RluA is a bacterial pseudouridine synthase that modifies both ribosomal and transfer RNA. The site addressed by an 84-residue minibinder consisted largely of loops, rich in arginine and lysine, with exposed hydrophobic side chains and a helix along one edge.

Target sequence: MIAPLYRDDWLLVVNKPAGLLSVPGRGEDKQDCLSSRVQEKFPDALIVHRLDMATSGLLVFARGIEMQRQLSAMFHNREVSKRYVAIVAGKLQPDEGEINLSIGADWNERPLRKIDEATGKPSLTRYRVLSREADTTRVELEPVTGRTHQLRVHMRAIGHPILGDALYGEVASAPRLLLHAQSLSFVHPVSKVSASFVCPAPF

Starting binder sequence: QVSPEELRELIDALESFAEEGVDPTSDFFFGGKKYSPKSFYELLKEIFSKLGNDLLAFYDDEEDLYEYINPFIDTLKNYLEEEQ

Here is the predicted structure of the unmutated complex.
Amino acid sequence: MIAPLYRDDWLLVVNKPAGLLSVPGRGEDKQDCLSSRVQEKFPDALIVHRLDMATSGLLVFARGIEMQRQLSAMFHNREVSKRYVAIVAGKLQPDEGEINLSIGADWNERPLRKIDEATGKPSLTRYRVLSREADTTRVELEPVTGRTHQLRVHMRAIGHPILGDALYGEVASAPRLLLHAQSLSFVHPVSKVSASFVCPAPF
Amino acid sequence: QVSPEELRELIDALESFAEEGVDPTSDFFFGGKKYSPKSFYELLKEIFSKLGNDLLAFYDDEEDLYEYINPFIDTLKNYLEEEQ
């Protein structure tokens, strides 16, 4: 049972657990997902964005097709402010920065993505260090663009893979991917009032 | 403009494709035509553009689309229900 953190007649905000797909994948073994579970209670719920299966945190669902149209456009036009928290390997320096590296599919290593400046799509991540430990760093991440696996690929690319990453890092470094979609902010498309949602990382 | 009959036919084809679990490089068949993964991606871009719906913007390429096709099926079904 998925209980939303917020609900009204137009949208839902839910906290996706790590290890659960956002939407159904291909094949019988990929049908249990967040959208299906939400739709059991809210049959009008429609996807407007996704999180990786291994990523936890905030997801917004539209209620009905007109709201899906509006919310999808808001995400596409970068009218939704998003912040993630991650724990990455090593001591990340400096205290803040940008990762502006194009990402494309790794056709020889499906389903991986890779840095590909020649044929990839423009991709931008901003980060801010929250704290450092002996061999790890807690970091806030802002995905300015939203490419598949972007935060994971970008952190690997600068030498600081996210702990517990089975695709781009050392899976044994943590019991799960330490990446969490912690906050979302946007102007509610109906009431026109600013809305802000926070779900702290469980790590 | 996409007719209700075209939406029904497309939904049926997409559901069959999704259930088969086929290789994401497989061809898609719709309306008596064969589409490569790339041309199918372009077909859906055209359809969703006509519907004024930006859902496809969250899919980087045809492989991503082929893996996670069900949200498009759900969306198209909702458009069909509103047209009835």

All structures and outcomes described here were computed, and none was measured in the laboratory.

## Variant 1: Ala18 and Tyr59

The first variant changed binder alanine 18 to asparagine and tyrosine 59 to aspartate. Ala18 had only grazed target Arg26, while Tyr59 lay against target Arg50. The variant was predicted to bind more weakly and was discarded. Asn18 remained marginal, and Asp59 hardly reached Arg50 despite its complementary charge. Lost aromatic packing was a plausible cause, although the two mutations were not separated.

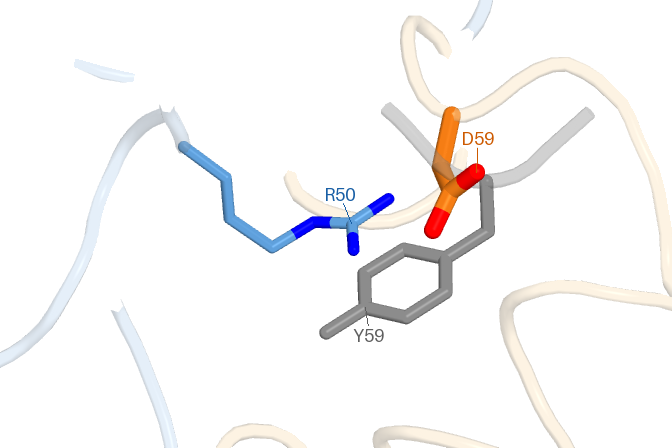
Tyrosine 59 to aspartate beside target Arg50, with the old side chain in gray, the new in orange and target residues in blue. Each close-up shows one of several predicted models, with close polar atoms joined by dashes; the discussion ignores those that don't recur across predictions.

## Variant 2: Asp60

Binder aspartate 60, which rested on target Arg147 and hydrogen-bonded to Thr148 and, through its backbone, Lys121, became serine. The modelled interface was about as good as before, so the starting design was retained. Serine reproduced all these contacts, suggesting that a small hydroxyl could stand in for the carboxylate.

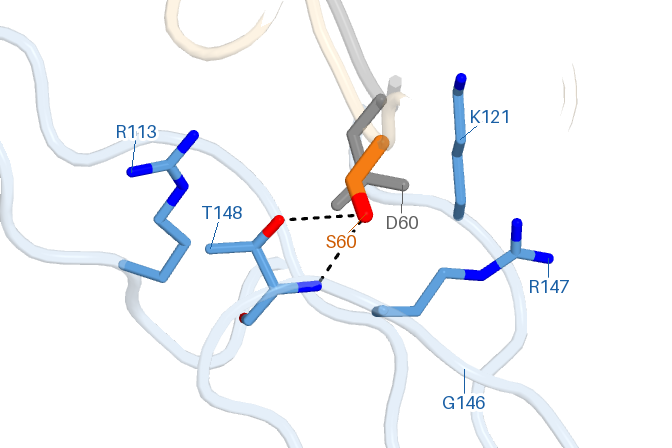
Aspartate 60 to serine among target Lys121, Arg147 and Thr148.

## Variant 3: Val22 and Gly52

Valine 22 to arginine was combined with glycine 52 to alanine. The binder's Val22 backbone had hydrogen-bonded to target Arg26, and Gly52 had brushed target Arg69. Predicted binding was far weaker, and both mutations were dropped. The variant could not be placed reliably on the target, so repulsion between arginines or strain from losing a flexible glycine remained conjectures.

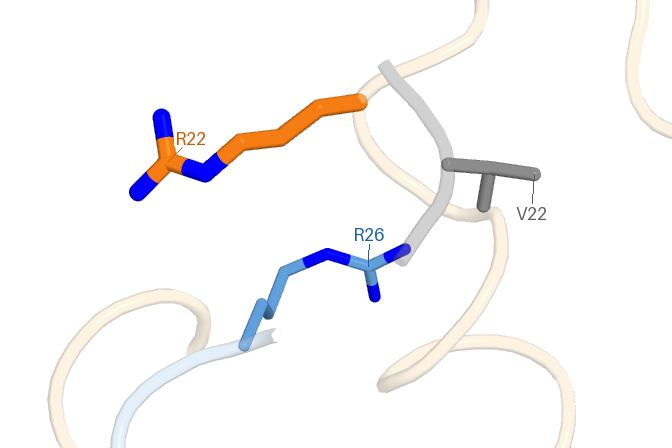
Valine 22 to arginine near target Arg26, with the variant superimposed on the earlier design's pose.

## Variant 4: Asp64

In the binder's third helix, aspartate 64 was mutated to asparagine. It had formed a salt bridge with target Arg50 and a hydrogen bond with target Thr148. The modelled interface deteriorated, and aspartate stayed. Asn64 hydrogen-bonded to both partners and to target Arg113, but could not form a salt bridge. Since the two side chains are similar in shape, the charge probably mattered.

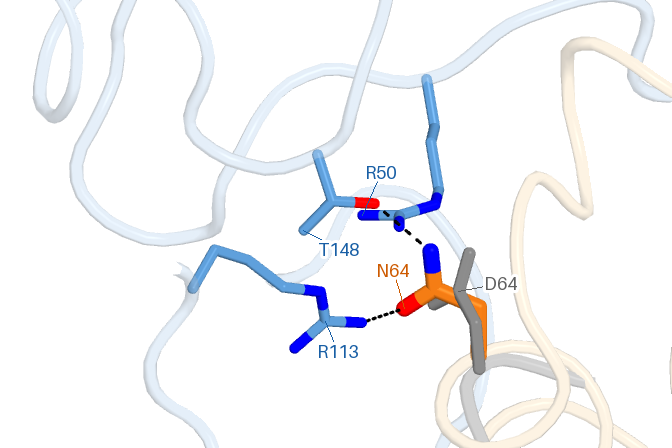
Aspartate 64 to asparagine with target Arg50, Arg113 and Thr148.

## Variant 5: Asn53 and Glu82

Binder asparagine 53, hydrogen-bonded to target Gln68, was changed to leucine, and glutamate 82, lying against target Ile65, to alanine. This variant was predicted to bind more tightly and became the best design so far. Leu53 only skimmed Gln68 and Ala82 made no lasting contact, while the backbones of binder Ala18 and Glu19 gained hydrogen bonds to target Arg26. Removing a charge beside hydrophobic Ile65 may have helped, but neither mutation could be credited alone.

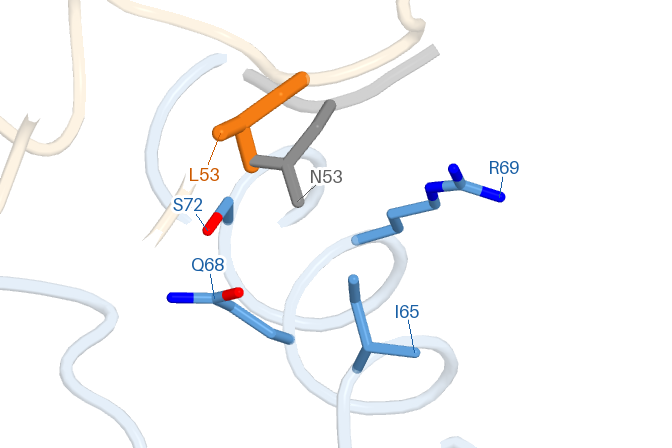
Asparagine 53 to leucine near target Ile65, Gln68, Arg69 and Ser72.

## Variant 6: Tyr68

Mutation of binder tyrosine 68 to asparagine replaced a ring that lay across target Val23, Gly25 and Arg50. Relative to the best design so far, the modelled interface deteriorated, and the mutation was rejected. Asn68 made only glancing contact, and neighbouring binder Glu67 lost its hydrogen bonds to target Arg26 and its salt bridge to Lys30. The ring probably both covered this surface and steadied its neighbour.

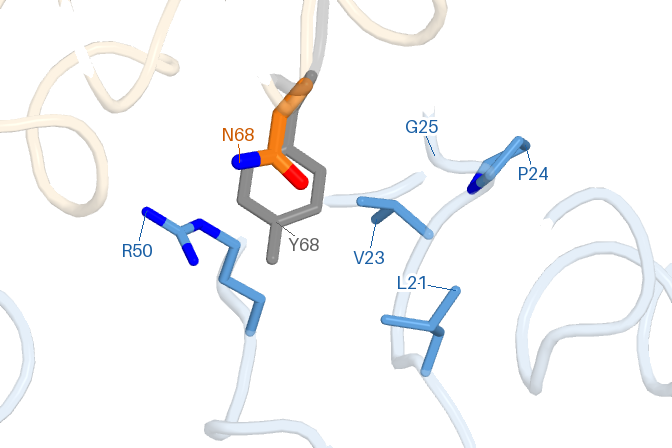
Tyrosine 68 to asparagine beside target Val23, Pro24, Gly25 and Arg50.

## Variant 7: Tyr66

Binder tyrosine 66, which leaned on target Arg26 and Arg110 and made a backbone hydrogen bond to Arg26, became valine. The modelled interface improved, and the mutation was carried forward. Val66 kept the hydrogen bond and met target Trp107, while binder Val22 and Pro24 gained contacts with Arg26. A compact hydrophobic group may have suited the tryptophan and left room for that binder loop.

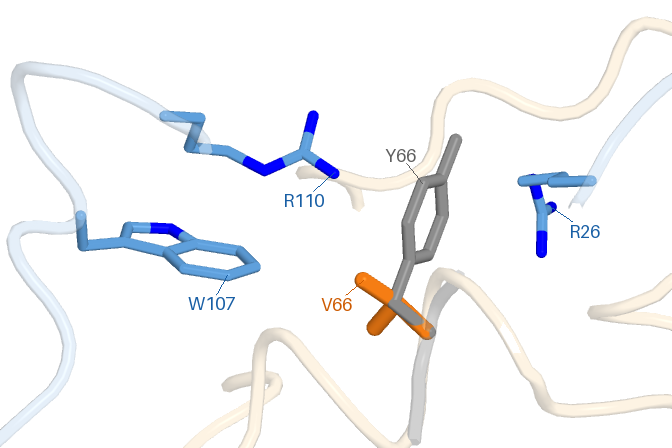
Tyrosine 66 to valine with target Arg26, Trp107 and Arg110.

## Variant 8: Glu62

Next, binder glutamate 62, which sat against target Trp107, was changed to phenylalanine. The variant was predicted to bind much more weakly and was set aside. Phe62 still touched Trp107, so the local contact did not explain the result. Backbone hydrogen bonds to target Arg26 shifted from binder Phe17 and Val22 to Ala18, hinting at a wider rearrangement.

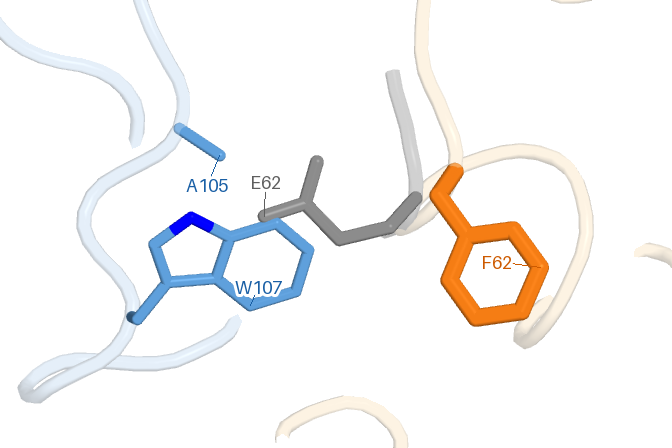
Glutamate 62 to phenylalanine beside target Ala105 and Trp107.

## Variant 9: Ala18

Binder alanine 18, just within reach of target Arg26, was mutated to isoleucine. Predicted binding weakened, so alanine was kept. Ile18 made no persistent target contact, and binder Tyr79 lost its contact with target Ile65. The branched side chain may have disturbed the binder's first helix, though the contacts gave no clear explanation.

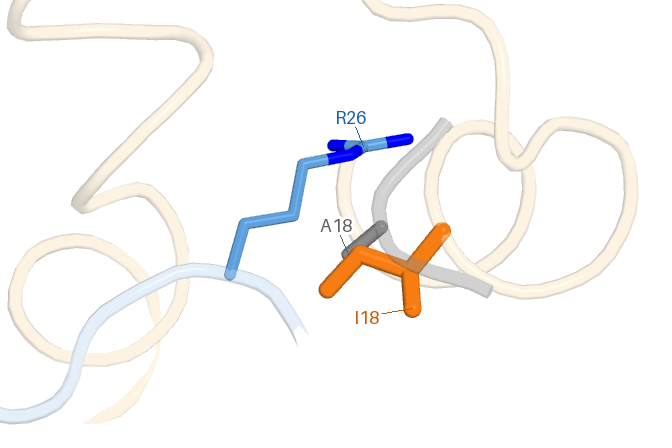
Alanine 18 to isoleucine near target Arg26.

## Variant 10: Pro24 and Phe58

This variant paired binder proline 24 to alanine with phenylalanine 58 to glutamine. The proline had rested on target Arg26 and Arg110, and the phenylalanine on target Ile47 and Val48, with a backbone hydrogen bond to Arg50. The modelled interface deteriorated sharply, and neither mutation was kept. Ala24 scarcely reached Arg110, while Gln58 hydrogen-bonded to the Val48 backbone and touched target His49 and Phe75. The new polar bond apparently did not repay the lost nonpolar packing, but either mutation could have dominated.

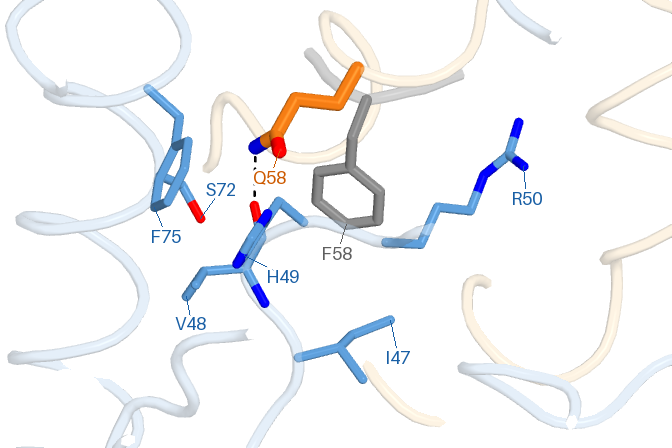
Phenylalanine 58 to glutamine among target Ile47, Val48, His49, Arg50 and Phe75.

## Variant 11: Asp60

Binder aspartate 60 to serine recurred in a background containing Leu53, Val66 and Ala82. Here Asp60 made its earlier contacts plus a salt bridge to target Arg147. The variant was predicted to bind more tightly and became the best design so far. Ser60 gave up the salt bridge but preserved the other contacts, and binder Asp54 gained packing and a hydrogen bond with target His76. Charge thus seemed dispensable here, and the earlier neutral result suggested that serine's benefit depended on the surrounding sequence.

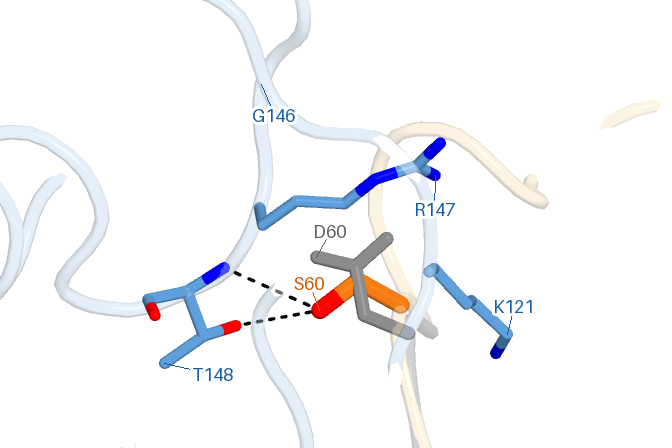
Aspartate 60 to serine beside target Lys121, Gly146, Arg147 and Thr148.

## Variant 12: Asp54

Binder aspartate 54 was changed to serine. It had lain against target Ala73 and His76, hydrogen-bonding to His76 and, through its backbone, Ser72. The modelled interface deteriorated, and aspartate was retained. Ser54 touched Ser72 and His76 without either hydrogen bond, and nearby binder Leu55, Ala57 and Phe58 lost some packing. Aspartate probably helped seat this loop against the target helix.

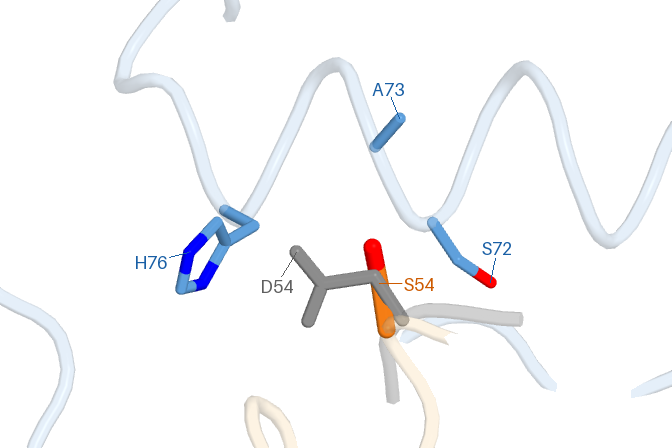
Aspartate 54 to serine with target Ser72, Ala73 and His76.

## Variant 13: Asp27

Binder aspartate 27, which had no sustained contact with the target, became threonine. Much weaker binding was predicted, and the mutation was discarded. Thr27 also stayed clear of the target, but binder Phe17 and Pro24 lost their contacts with target Arg26. The effect was presumably indirect, perhaps through the shape of the binder loop.

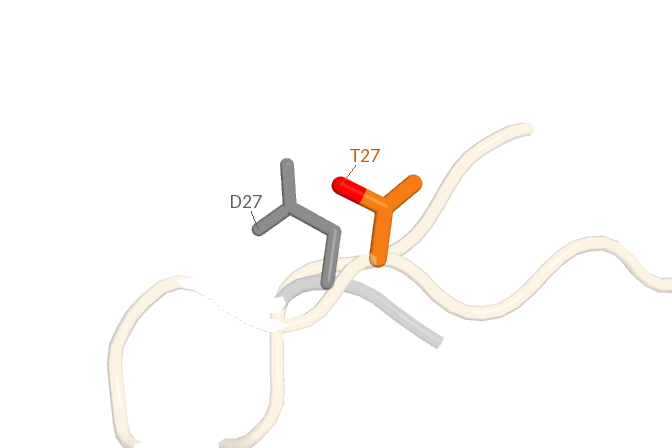
Aspartate 27 to threonine, with no target residue close enough to be drawn.

## Variant 14: Glu62

Glutamate 62 to valine again altered the binder residue adjoining target Trp107. The modelled interface deteriorated markedly, leaving the best design so far unchanged. Like phenylalanine, valine maintained the Trp107 contact while the contacts around target Arg26 rearranged. The similar results with large and small hydrophobic groups suggested that glutamate's charge or polarity mattered in a way its target contacts did not reveal.

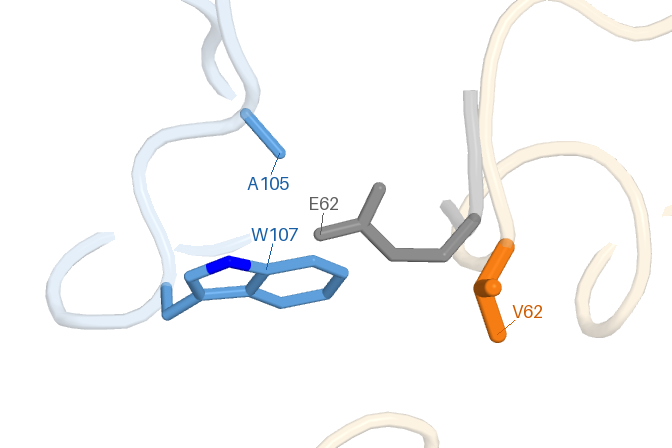
Glutamate 62 to valine beside target Ala105 and Trp107.

## Variant 15: Asp54 and Pro71

Binder aspartate 54 to serine was combined with proline 71 to alanine. Asp54 had engaged target Ser72, Ala73 and His76, and Pro71 had rested on target Val23. The variant was predicted to bind far more weakly and was rejected. Ser54 hydrogen-bonded to His76 and Ala71 still met Val23, but binder Leu55 and Ala57 again lost packing. The decline exceeded that for serine alone, suggesting that proline contributed, possibly through its rigidity.

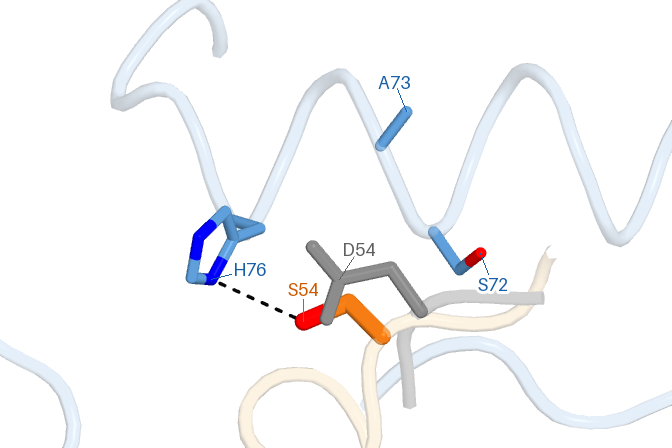
Aspartate 54 to serine in the double mutant, near target Ser72, Ala73 and His76.

## The resulting design

The best design overall was variant 11, which carried asparagine 53 to leucine, aspartate 60 to serine, tyrosine 66 to valine and glutamate 82 to alanine. Its interface was modelled with confidence, and it was predicted to bind far more tightly than the starting design.

Final binder sequence: QVSPEELRELIDALESFAEEGVDPTSDFFFGGKKYSPKSFYELLKEIFSKLGLDLLAFYSDEEDLVEYINPFIDTLKNYLEAEQ

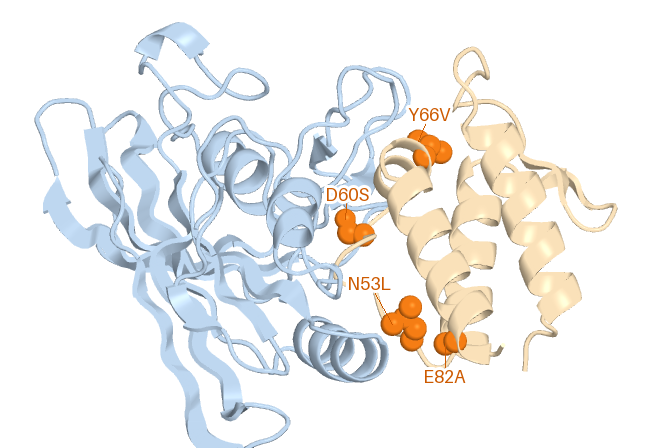
The final complex, with the target in pale blue, the binder in pale orange and the side chains that differ from the start as orange spheres.

The predictions favored an interface carried mainly by binder residues 54 to 71. Aromatic side chains were preferred at position 68, across target Val23, Gly25 and Arg50, and probably at 58 and 59, although those two were changed only in double mutants. Aspartate was favored at 64, facing target Arg50 and Arg113, and at 54, against target His76. Yet this basic site did not reward negative charge everywhere, since a small hydrogen-bonding serine served as well or better at binder position 60. Compact, hydrophobic valine suited position 66 beside target Trp107, and binder Leu53 and Ala82 were favored as a pair.

The predictions argued against hydrophobic replacements for binder Glu62, isoleucine at 18 and threonine at 27, even though the last two positions made little or no target contact. More tentatively, they favored preserving binder Val22, Pro24, Gly52 and Pro71, which may shape the backbone that presents the contacting side chains.